# Reshaping a nanobody against an arthropod alpha-actinin-like protein

The nanobody covers a patch of helices and connecting loops on an alpha-actinin-like protein from arthropods, where hydrophobic side chains lie among polar and charged ones. Every structure and binding outcome here comes from computation, not experiment.

Target sequence: MGELRGLKALEAWSRKATDGYKGVKVCNLTTSWRDGLAFCALIHHFRPDLIEFDSLTKENALFNNQLAFSVAAKHLGVTALLDAEDMVTCAEPDLWSVATYLSQFYEVFEGSKHRTTTTDKPSTQPSNH

Starting nanobody: DVQLQESGGGSVQAGGSLTLSCTASGLESRDVAMGWYRQAPGKERELIATIYDGVGTNYKDSVQGRFIITRDNTGDNTKSTVTLQMNRLKPEDTAVYYCNTFELGTGRRTWGQGTRVTVSS

Modelled complex:
Amino acid sequence: MGELRGLKALEAWSRKATDGYKGVKVCNLTTSWRDGLAFCALIHHFRPDLIEFDSLTKENALFNNQLAFSVAAKHLGVTALLDAEDMVTCAEPDLWSVATYLSQFYEVFEGSKHRTTTTDKPSTQPSNH
Amino acid sequence: DVQLQESGGGSVQAGGSLTLSCTASGLESRDVAMGWYRQAPGKERELIATIYDGVGTNYKDSVQGRFIITRDNTGDNTKSTVTLQMNRLKPEDTAVYYCNTFELGTGRRTWGQGTRVTVSS
């Protein structure tokens, strides 16, 4: 990722991946991520087997962040660089912290996507070892 | 296959309490979300409470503080039981309550057959 262009690209990528999720509208790399629904939607978009998205509400922001960070670490190898309590209590999460965390998802999903999403629309995801 | 057995429903006066139980069997791992949805006549099924092992609990706002979901993780990982303690029940809580599991990693969702709860004013 370049400097500002890399941040804009990461924002656009995450916005596209989370488009259509109820209660999720990615407008930035800070406040849009506070309630944890955008993180859960991002995970669900690429791995719907890991998140039961329709059971989540924006009002349970601490739980949503805890879920996203735990699932991502356990199942995707994404290191939990953010603290769920900080996301909820901080009015404006640190841009670079959120961007660094999201860049891990970009690496995991875009690399894996190019290897696994080639041709068959109805196929299920194979092994994720 | 995952199978769910629900119990504990019935009729109670407003202000009373009921406990629902749901036992899941045939689980492939403990990495599963378990909980309840409910459906009142003519309404859509709605989330009430879920519990994720090692993460926490998620409640619908209207039941927060009145309902308590707990999960027994002391057995092997093919069987698990969740309990919903419903306190200070209101006529608006009248519905069929459905146990639900969502297995992480497989995406398999399983529904119970439903347990009727009736709250009289």

Residues are numbered sequentially along each chain, without an antibody numbering scheme. All changes are in the binder, and each mutant is built from, and compared with, the best design so far.

## E103W and G105S

In CDR3, E103 grazes target D49, and G105 forms a backbone-to-backbone hydrogen bond with it. Are E103W and G105S worth making?

Probably not: binding is predicted to fall sharply, and no reliable pose emerges. Serine may distort the bonded backbone, or tryptophan may be too bulky.

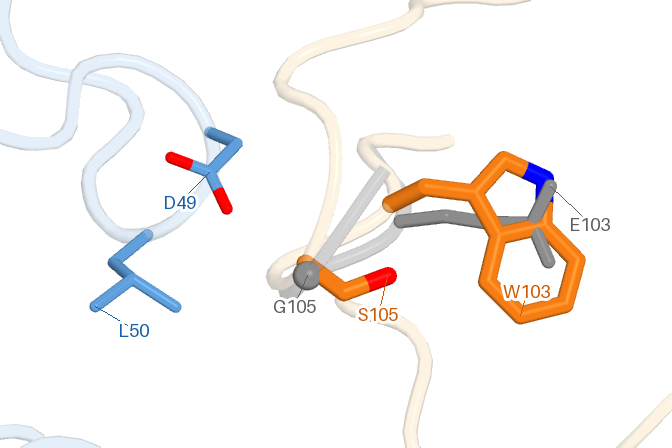
E103W and G105S are overlaid on the earlier pose, with old side chains gray, new ones orange, and target D49 and L50 blue. In every panel, a dashed line is a polar contact in that particular model; a bond that most other predictions lack is treated as absent in the text.

## V55R and T57K

In CDR2, V55 rests against target F63, Q66 and L67, while T57 brushes N60 and F63. Do V55R and T57K improve affinity?

No, predicted affinity drops steeply, and the binder's placement becomes uncertain. Long, positive side chains may suit this largely hydrophobic patch poorly.

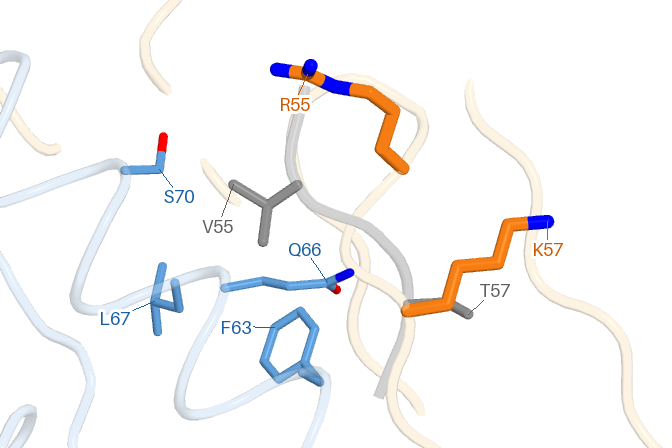
V55R and T57K are overlaid on the earlier pose near target F63, Q66 and L67.

## G105P and G107H

G105 bonds to the backbone of target D49, a residue that G107 only skims. Is the G105P, G107H mutant a stronger binder?

No, it is predicted to be far weaker, with no dependable pose. Proline lacks an amide hydrogen and restricts the backbone, which could disrupt the bond, though histidine may also contribute.

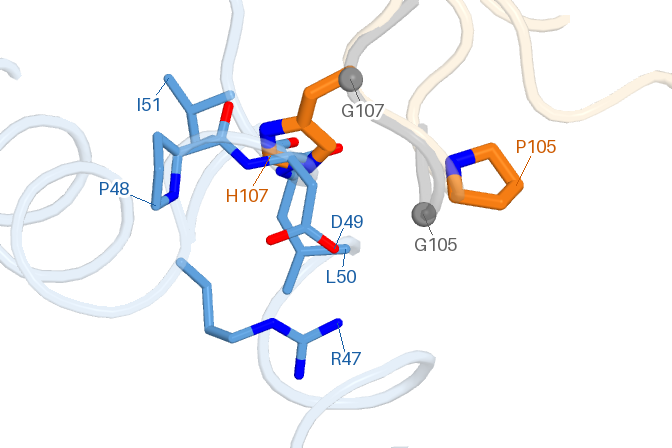
G105P and G107H are overlaid on the earlier pose near target P48, D49 and L50.

## V55Y and N58H

V55 lies against target F63, Q66 and L67. Binder N58 contacts target N60 and F63, hydrogen-bonding to N60 and the S55 backbone. Does the V55Y, N58H mutant bind more strongly than the best design so far?

No, modelled binding is much weaker, and the pose is unresolved. Either new ring might crowd the surface around target F63.

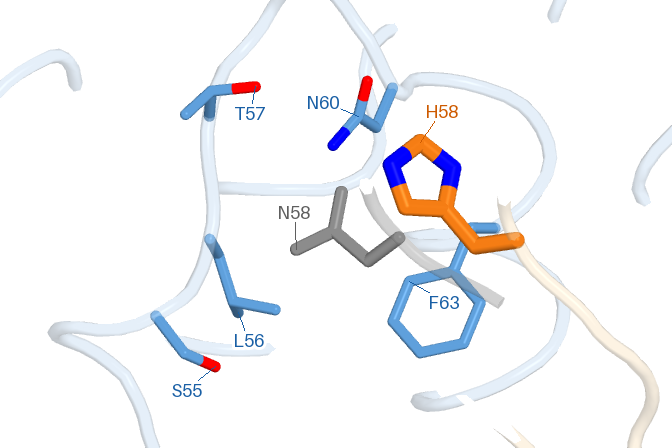
N58H is shown with target S55, N60 and F63.

## V55T and T57K

V55 meets target F63, Q66 and L67, and T57 lightly touches N60 and F63. Is V55T worth trying with T57K?

Probably not: a large loss of binding is predicted, with no trustworthy pose. Threonine keeps roughly valine's shape, so suspicion falls on the recurring T57K, although both mutants containing it also make position 55 more polar.

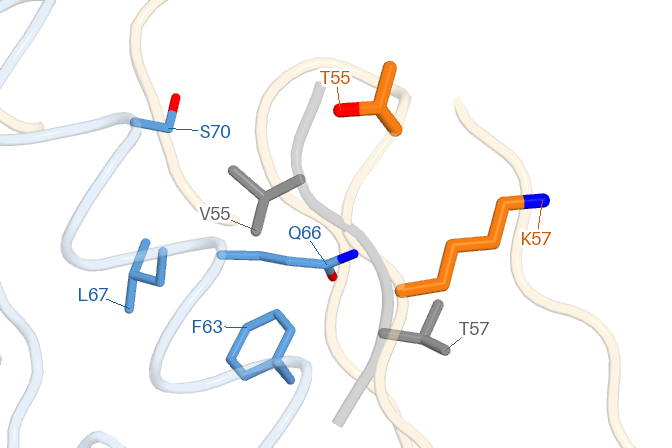
V55T and T57K are shown with target F63, Q66 and L67.

## A33L and G105L

A33 in CDR1 has no lasting target contact, whereas G105 bonds to the target D49 backbone. Would A33L and G105L raise affinity?

No, computed affinity drops heavily, and the binder cannot be placed reliably. Leucine could hinder the CDR3 backbone at 105 or disturb the nanobody's own packing at 33.

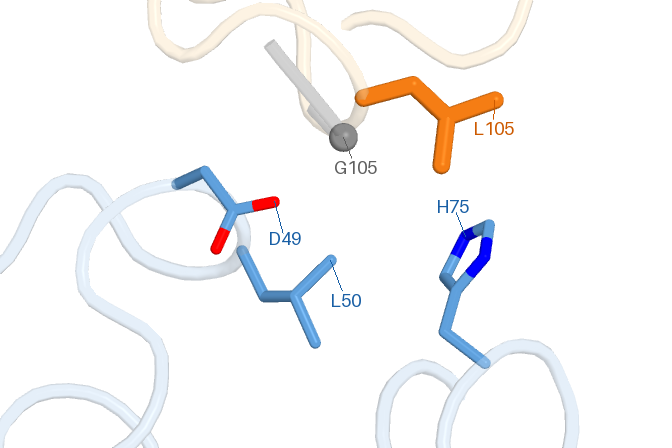
G105L is shown with target D49, L50 and H75.

## T57P and G105E

T57 skims target N60 and F63, and G105 holds the backbone of target D49. Do T57P and G105E make a stronger binder?

No, a far weaker one is predicted, without a clear pose. Glutamate may be repelled by target D49, and proline may distort CDR2.

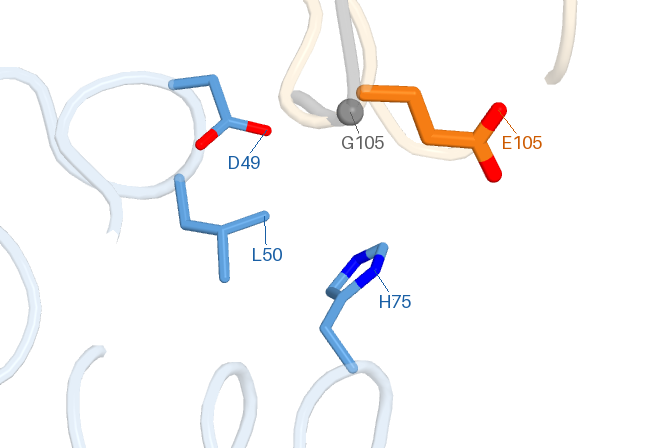
G105E is shown beside target D49, L50 and H75.

## L104M and R109K

In CDR3, L104 lightly touches target D49, L50, V71 and H75, while R109 lies against target E52 in a salt bridge. Is the L104M, R109K mutant stronger than the best design so far?

Yes, it is predicted to be stronger, and both changes are carried forward. K109 preserves the packing and salt bridge, M104 adds a light touch on target L67, and binder F102 gains packing against target L50. Flexible methionine may help the loop settle, but neither change is tested alone.

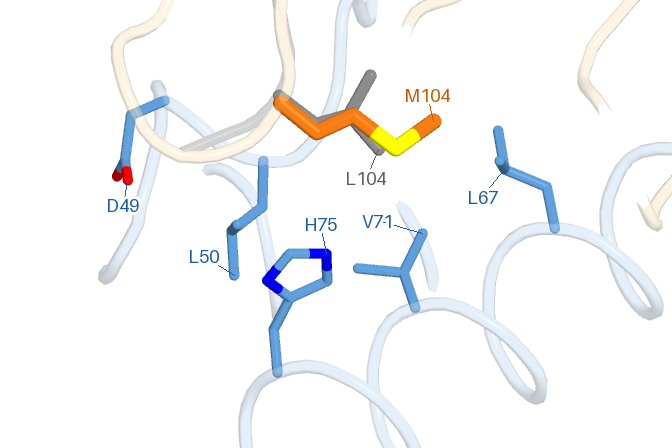
L104M is shown with target L50, L67, V71 and H75.

## Y52R and F102W

Y52 in CDR2 sits against target F63 and L67, and F102 in CDR3 covers target D49 through E52. Are Y52R and F102W worthwhile?

Probably not: binding is expected to fall greatly. W102 keeps the same partners, but R52 only grazes target L67, V71 and H75, and binder K109 loses its packing against target E52. Losing the aromatic ring at 52 is a plausible cause, though tryptophan may also shift CDR3.

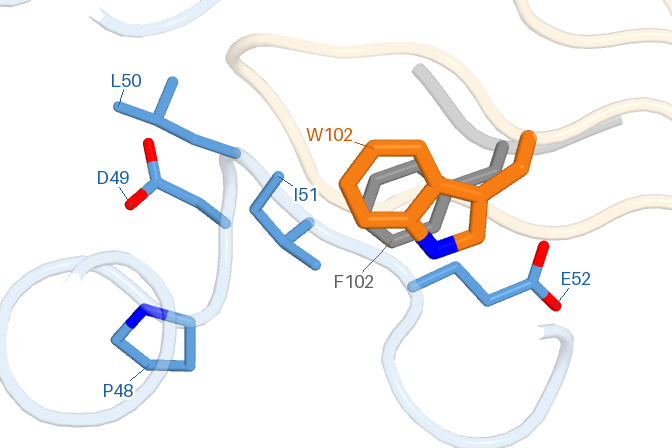
F102W is shown with target D49, L50, I51 and E52.

## G56W and N58T

In CDR2, G56 scarcely reaches target F63. N58 contacts target N60 and F63 and hydrogen-bonds to N60 and the S55 backbone. Do G56W and N58T improve affinity?

Yes, predicted affinity improves, and both changes are kept. W56 lies against target F63, Q66 and S70, while T58 retains the contacts with N60 and F63 but loses the S55 bond.

Elsewhere, binder V55 gives up its packing, binder D31 and Y52 gain packing against target H75 and V71 respectively, and binder D53 forms a salt bridge with target K74. The new ring may take over from V55 as the loop reseats.

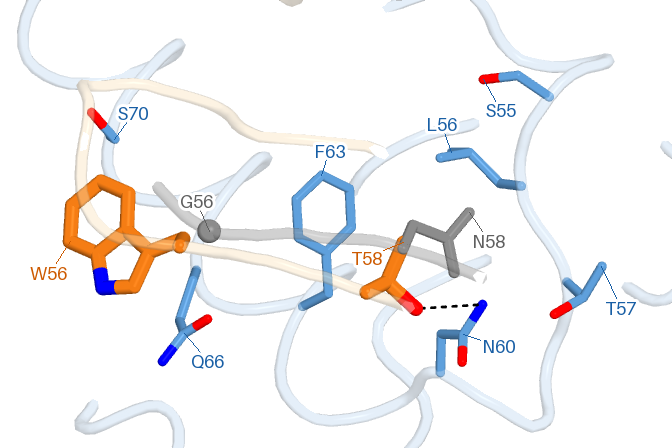
G56W and N58T are shown with target S55, N60, F63, Q66 and S70.

## W56Y and Y59I

W56 covers target F63, Q66 and S70, while Y59, also in CDR2, brushes target N60. Is the W56Y, Y59I mutant a stronger binder?

Yes, it is modelled as stronger and becomes the best design so far. Y56 still packs against target F63 and Q66 but not S70, I59 makes no steady contact, and framework L47 loses its packing against target S55. These losses do not explain the gain.

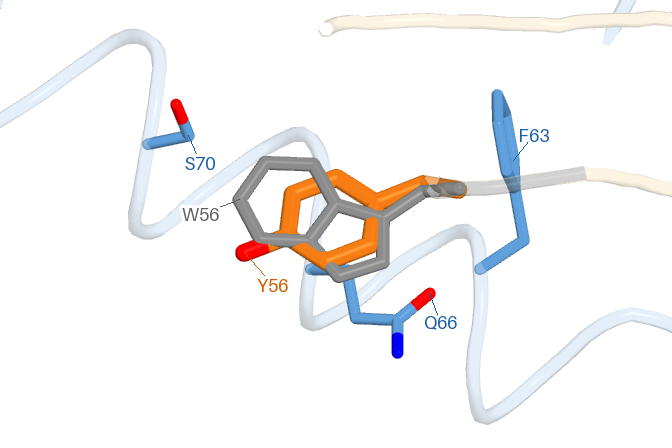
W56Y is shown with target F63, Q66 and S70.

## N100R and F102L

In CDR3, N100 just reaches target E52, and F102 spans target D49 through E52. Does the N100R, F102L mutant bind more strongly than the best design so far?

No, predicted binding is far weaker, with no convincing pose. Leucine may cover this stretch less well than an aromatic ring, or arginine may not fit.

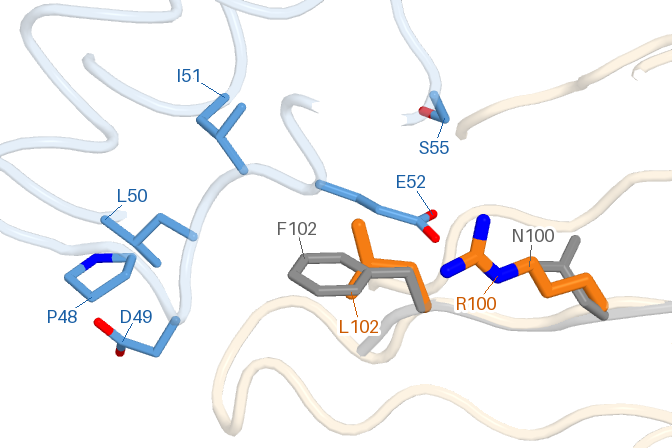
N100R and F102L are overlaid on the earlier pose near target D49, L50, I51 and E52.

## E103N and G107Y

E103 grazes target D49, and G107 now shares a backbone-to-backbone hydrogen bond with it. Are E103N and G107Y worth making?

Probably not: binding is predicted to drop sharply, leaving the pose uncertain. The bond may need a backbone shape that favors glycine, although E103 could also support the loop.

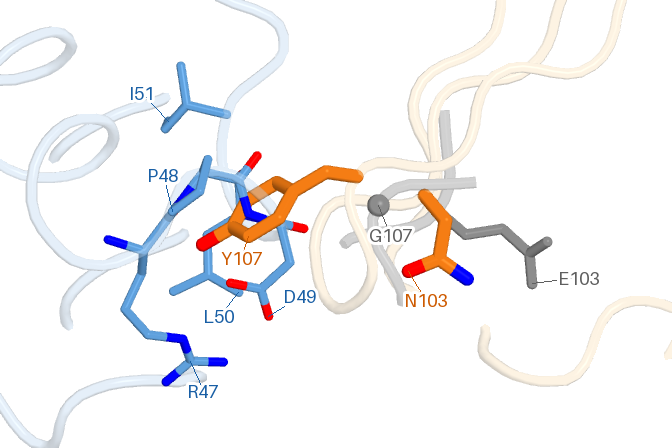
E103N and G107Y are overlaid on the earlier pose near target P48, D49 and L50.

## T58M and T106H

T58 rests on target N60 and F63, and T106 in CDR3 skims target D49. Would T58M and T106H improve affinity?

No, computed affinity stays about level, and neither change is kept. M58 and H106 make the same contacts as their predecessors, suggesting that these positions have some tolerance.

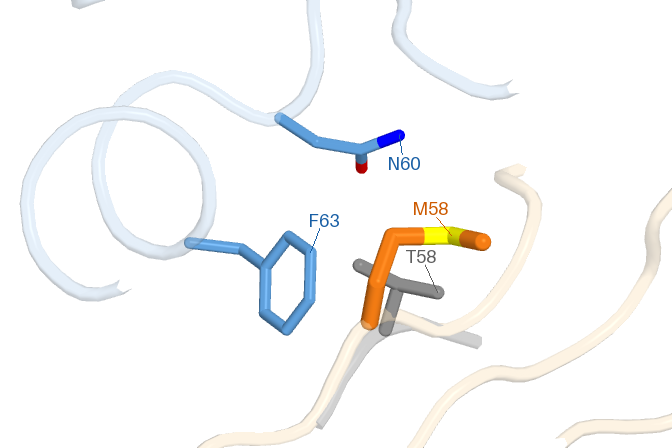
T58M is shown with target N60 and F63.

## Y56F and K109Y

Y56 contacts target F63 and Q66, and K109 forms the salt bridge with target E52. Do Y56F and K109Y give a stronger binder?

No, a much weaker one is predicted, with no settled pose. Tyrosine cannot supply the salt bridge's positive charge, which seems the likelier cause, but losing the hydroxyl at 56 may matter too.

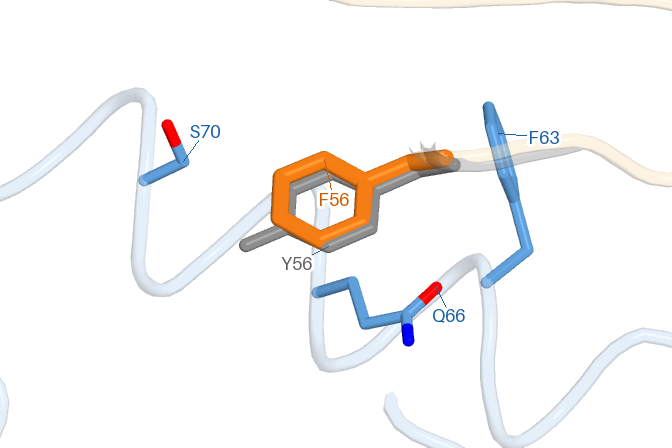
Y56F is overlaid on the earlier pose near target F63, Q66 and S70.

## N100G and G105S

N100 lightly touches target E52, and G105 bonds to the target D49 backbone. Is the N100G, G105S mutant stronger than the best design so far?

No, it is computed to be far weaker, and its placement is unreliable. Even serine may be too much at 105, while glycine at 100 could loosen CDR3.

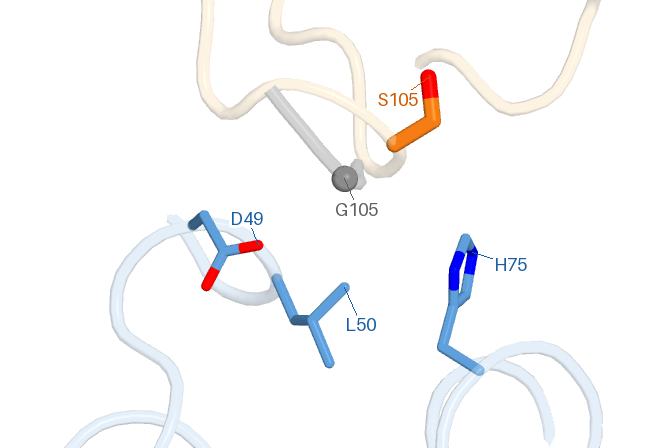
G105S is overlaid on the earlier pose near target D49, L50 and H75.

## T50S and Y56T

In CDR2, T50 and Y56 both press against target F63, and Y56 also meets Q66. Are T50S and Y56T worth trying?

Probably not: a large fall in binding is expected, and no clear pose is found. Both side chains shrink, which may leave target F63 poorly covered.

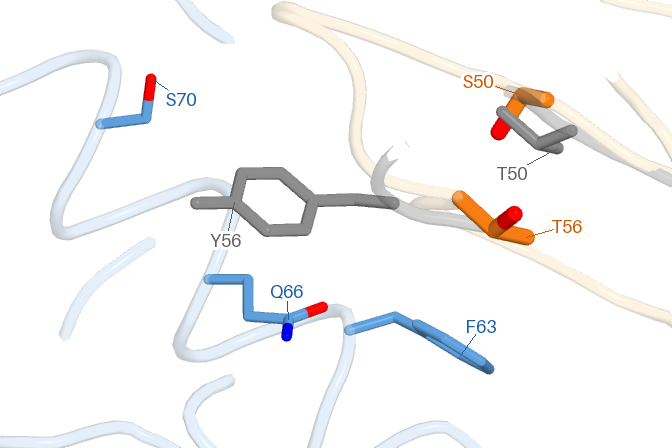
T50S and Y56T are shown with target F63, Q66 and S70.

## Y52S and G105Q

Y52 now lies against target F63, L67 and V71 and hydrogen-bonds to K74, while G105 holds the target D49 backbone. Do Y52S and G105Q improve affinity?

No, predicted affinity falls steeply, without a dependable pose. Serine probably cannot replace the ring's packing, and glutamine may strain CDR3.

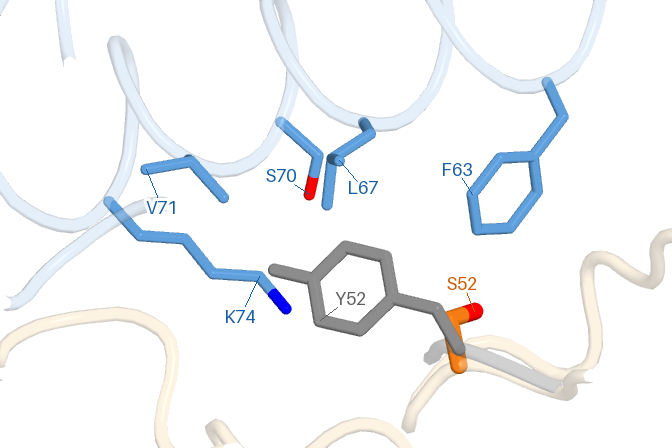
Y52S is overlaid on the earlier pose near target F63, L67, V71 and K74.

## L104M, R109K, G56Y, N58T and Y59I together

The best design overall is the W56Y, Y59I mutant, which also inherits L104M, R109K and N58T. It is predicted to bind far better than the starting nanobody, and its interface is modelled with confidence.

Final nanobody: DVQLQESGGGSVQAGGSLTLSCTASGLESRDVAMGWYRQAPGKERELIATIYDGVYTTIKDSVQGRFIITRDNTGDNTKSTVTLQMNRLKPEDTAVYYCNTFEMGTGRKTWGQGTRVTVSS

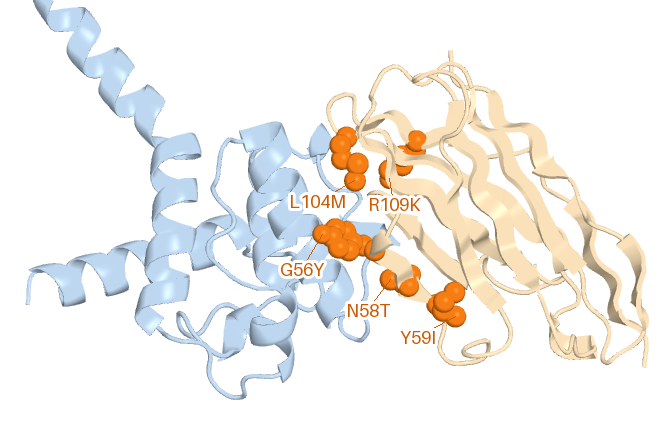
The whole final complex is shown with the target pale blue, the binder pale orange, and side chains that differ from the start as orange spheres.

## What this target wants from a binder

The predictions favor aromatic cover for the target helix bearing F63. Binder Y52 meets target F63, L67 and V71, and binder Y56 meets F63 and Q66. Binder T50 and T58 add packing, and methionine also appears acceptable at 58.

In CDR3, they favor an aromatic F102 across target D49 through E52, and a flexible, hydrophobic M104 against target L50, V71 and H75. Glycines at 105 and 107 bond to the target D49 backbone. Complementary charges complete the interface: binder D31 and D53 pair with target K74, D31 also hydrogen-bonds to target H75, and a positive residue at 109 pairs with target E52.

The predictions argue against replacing either glycine, removing the rings at 52 and 102, shrinking the side chains around target F63, losing the charge at 109, or putting lysine at 57. Because every change is tried with a partner, these position-by-position preferences remain inferences.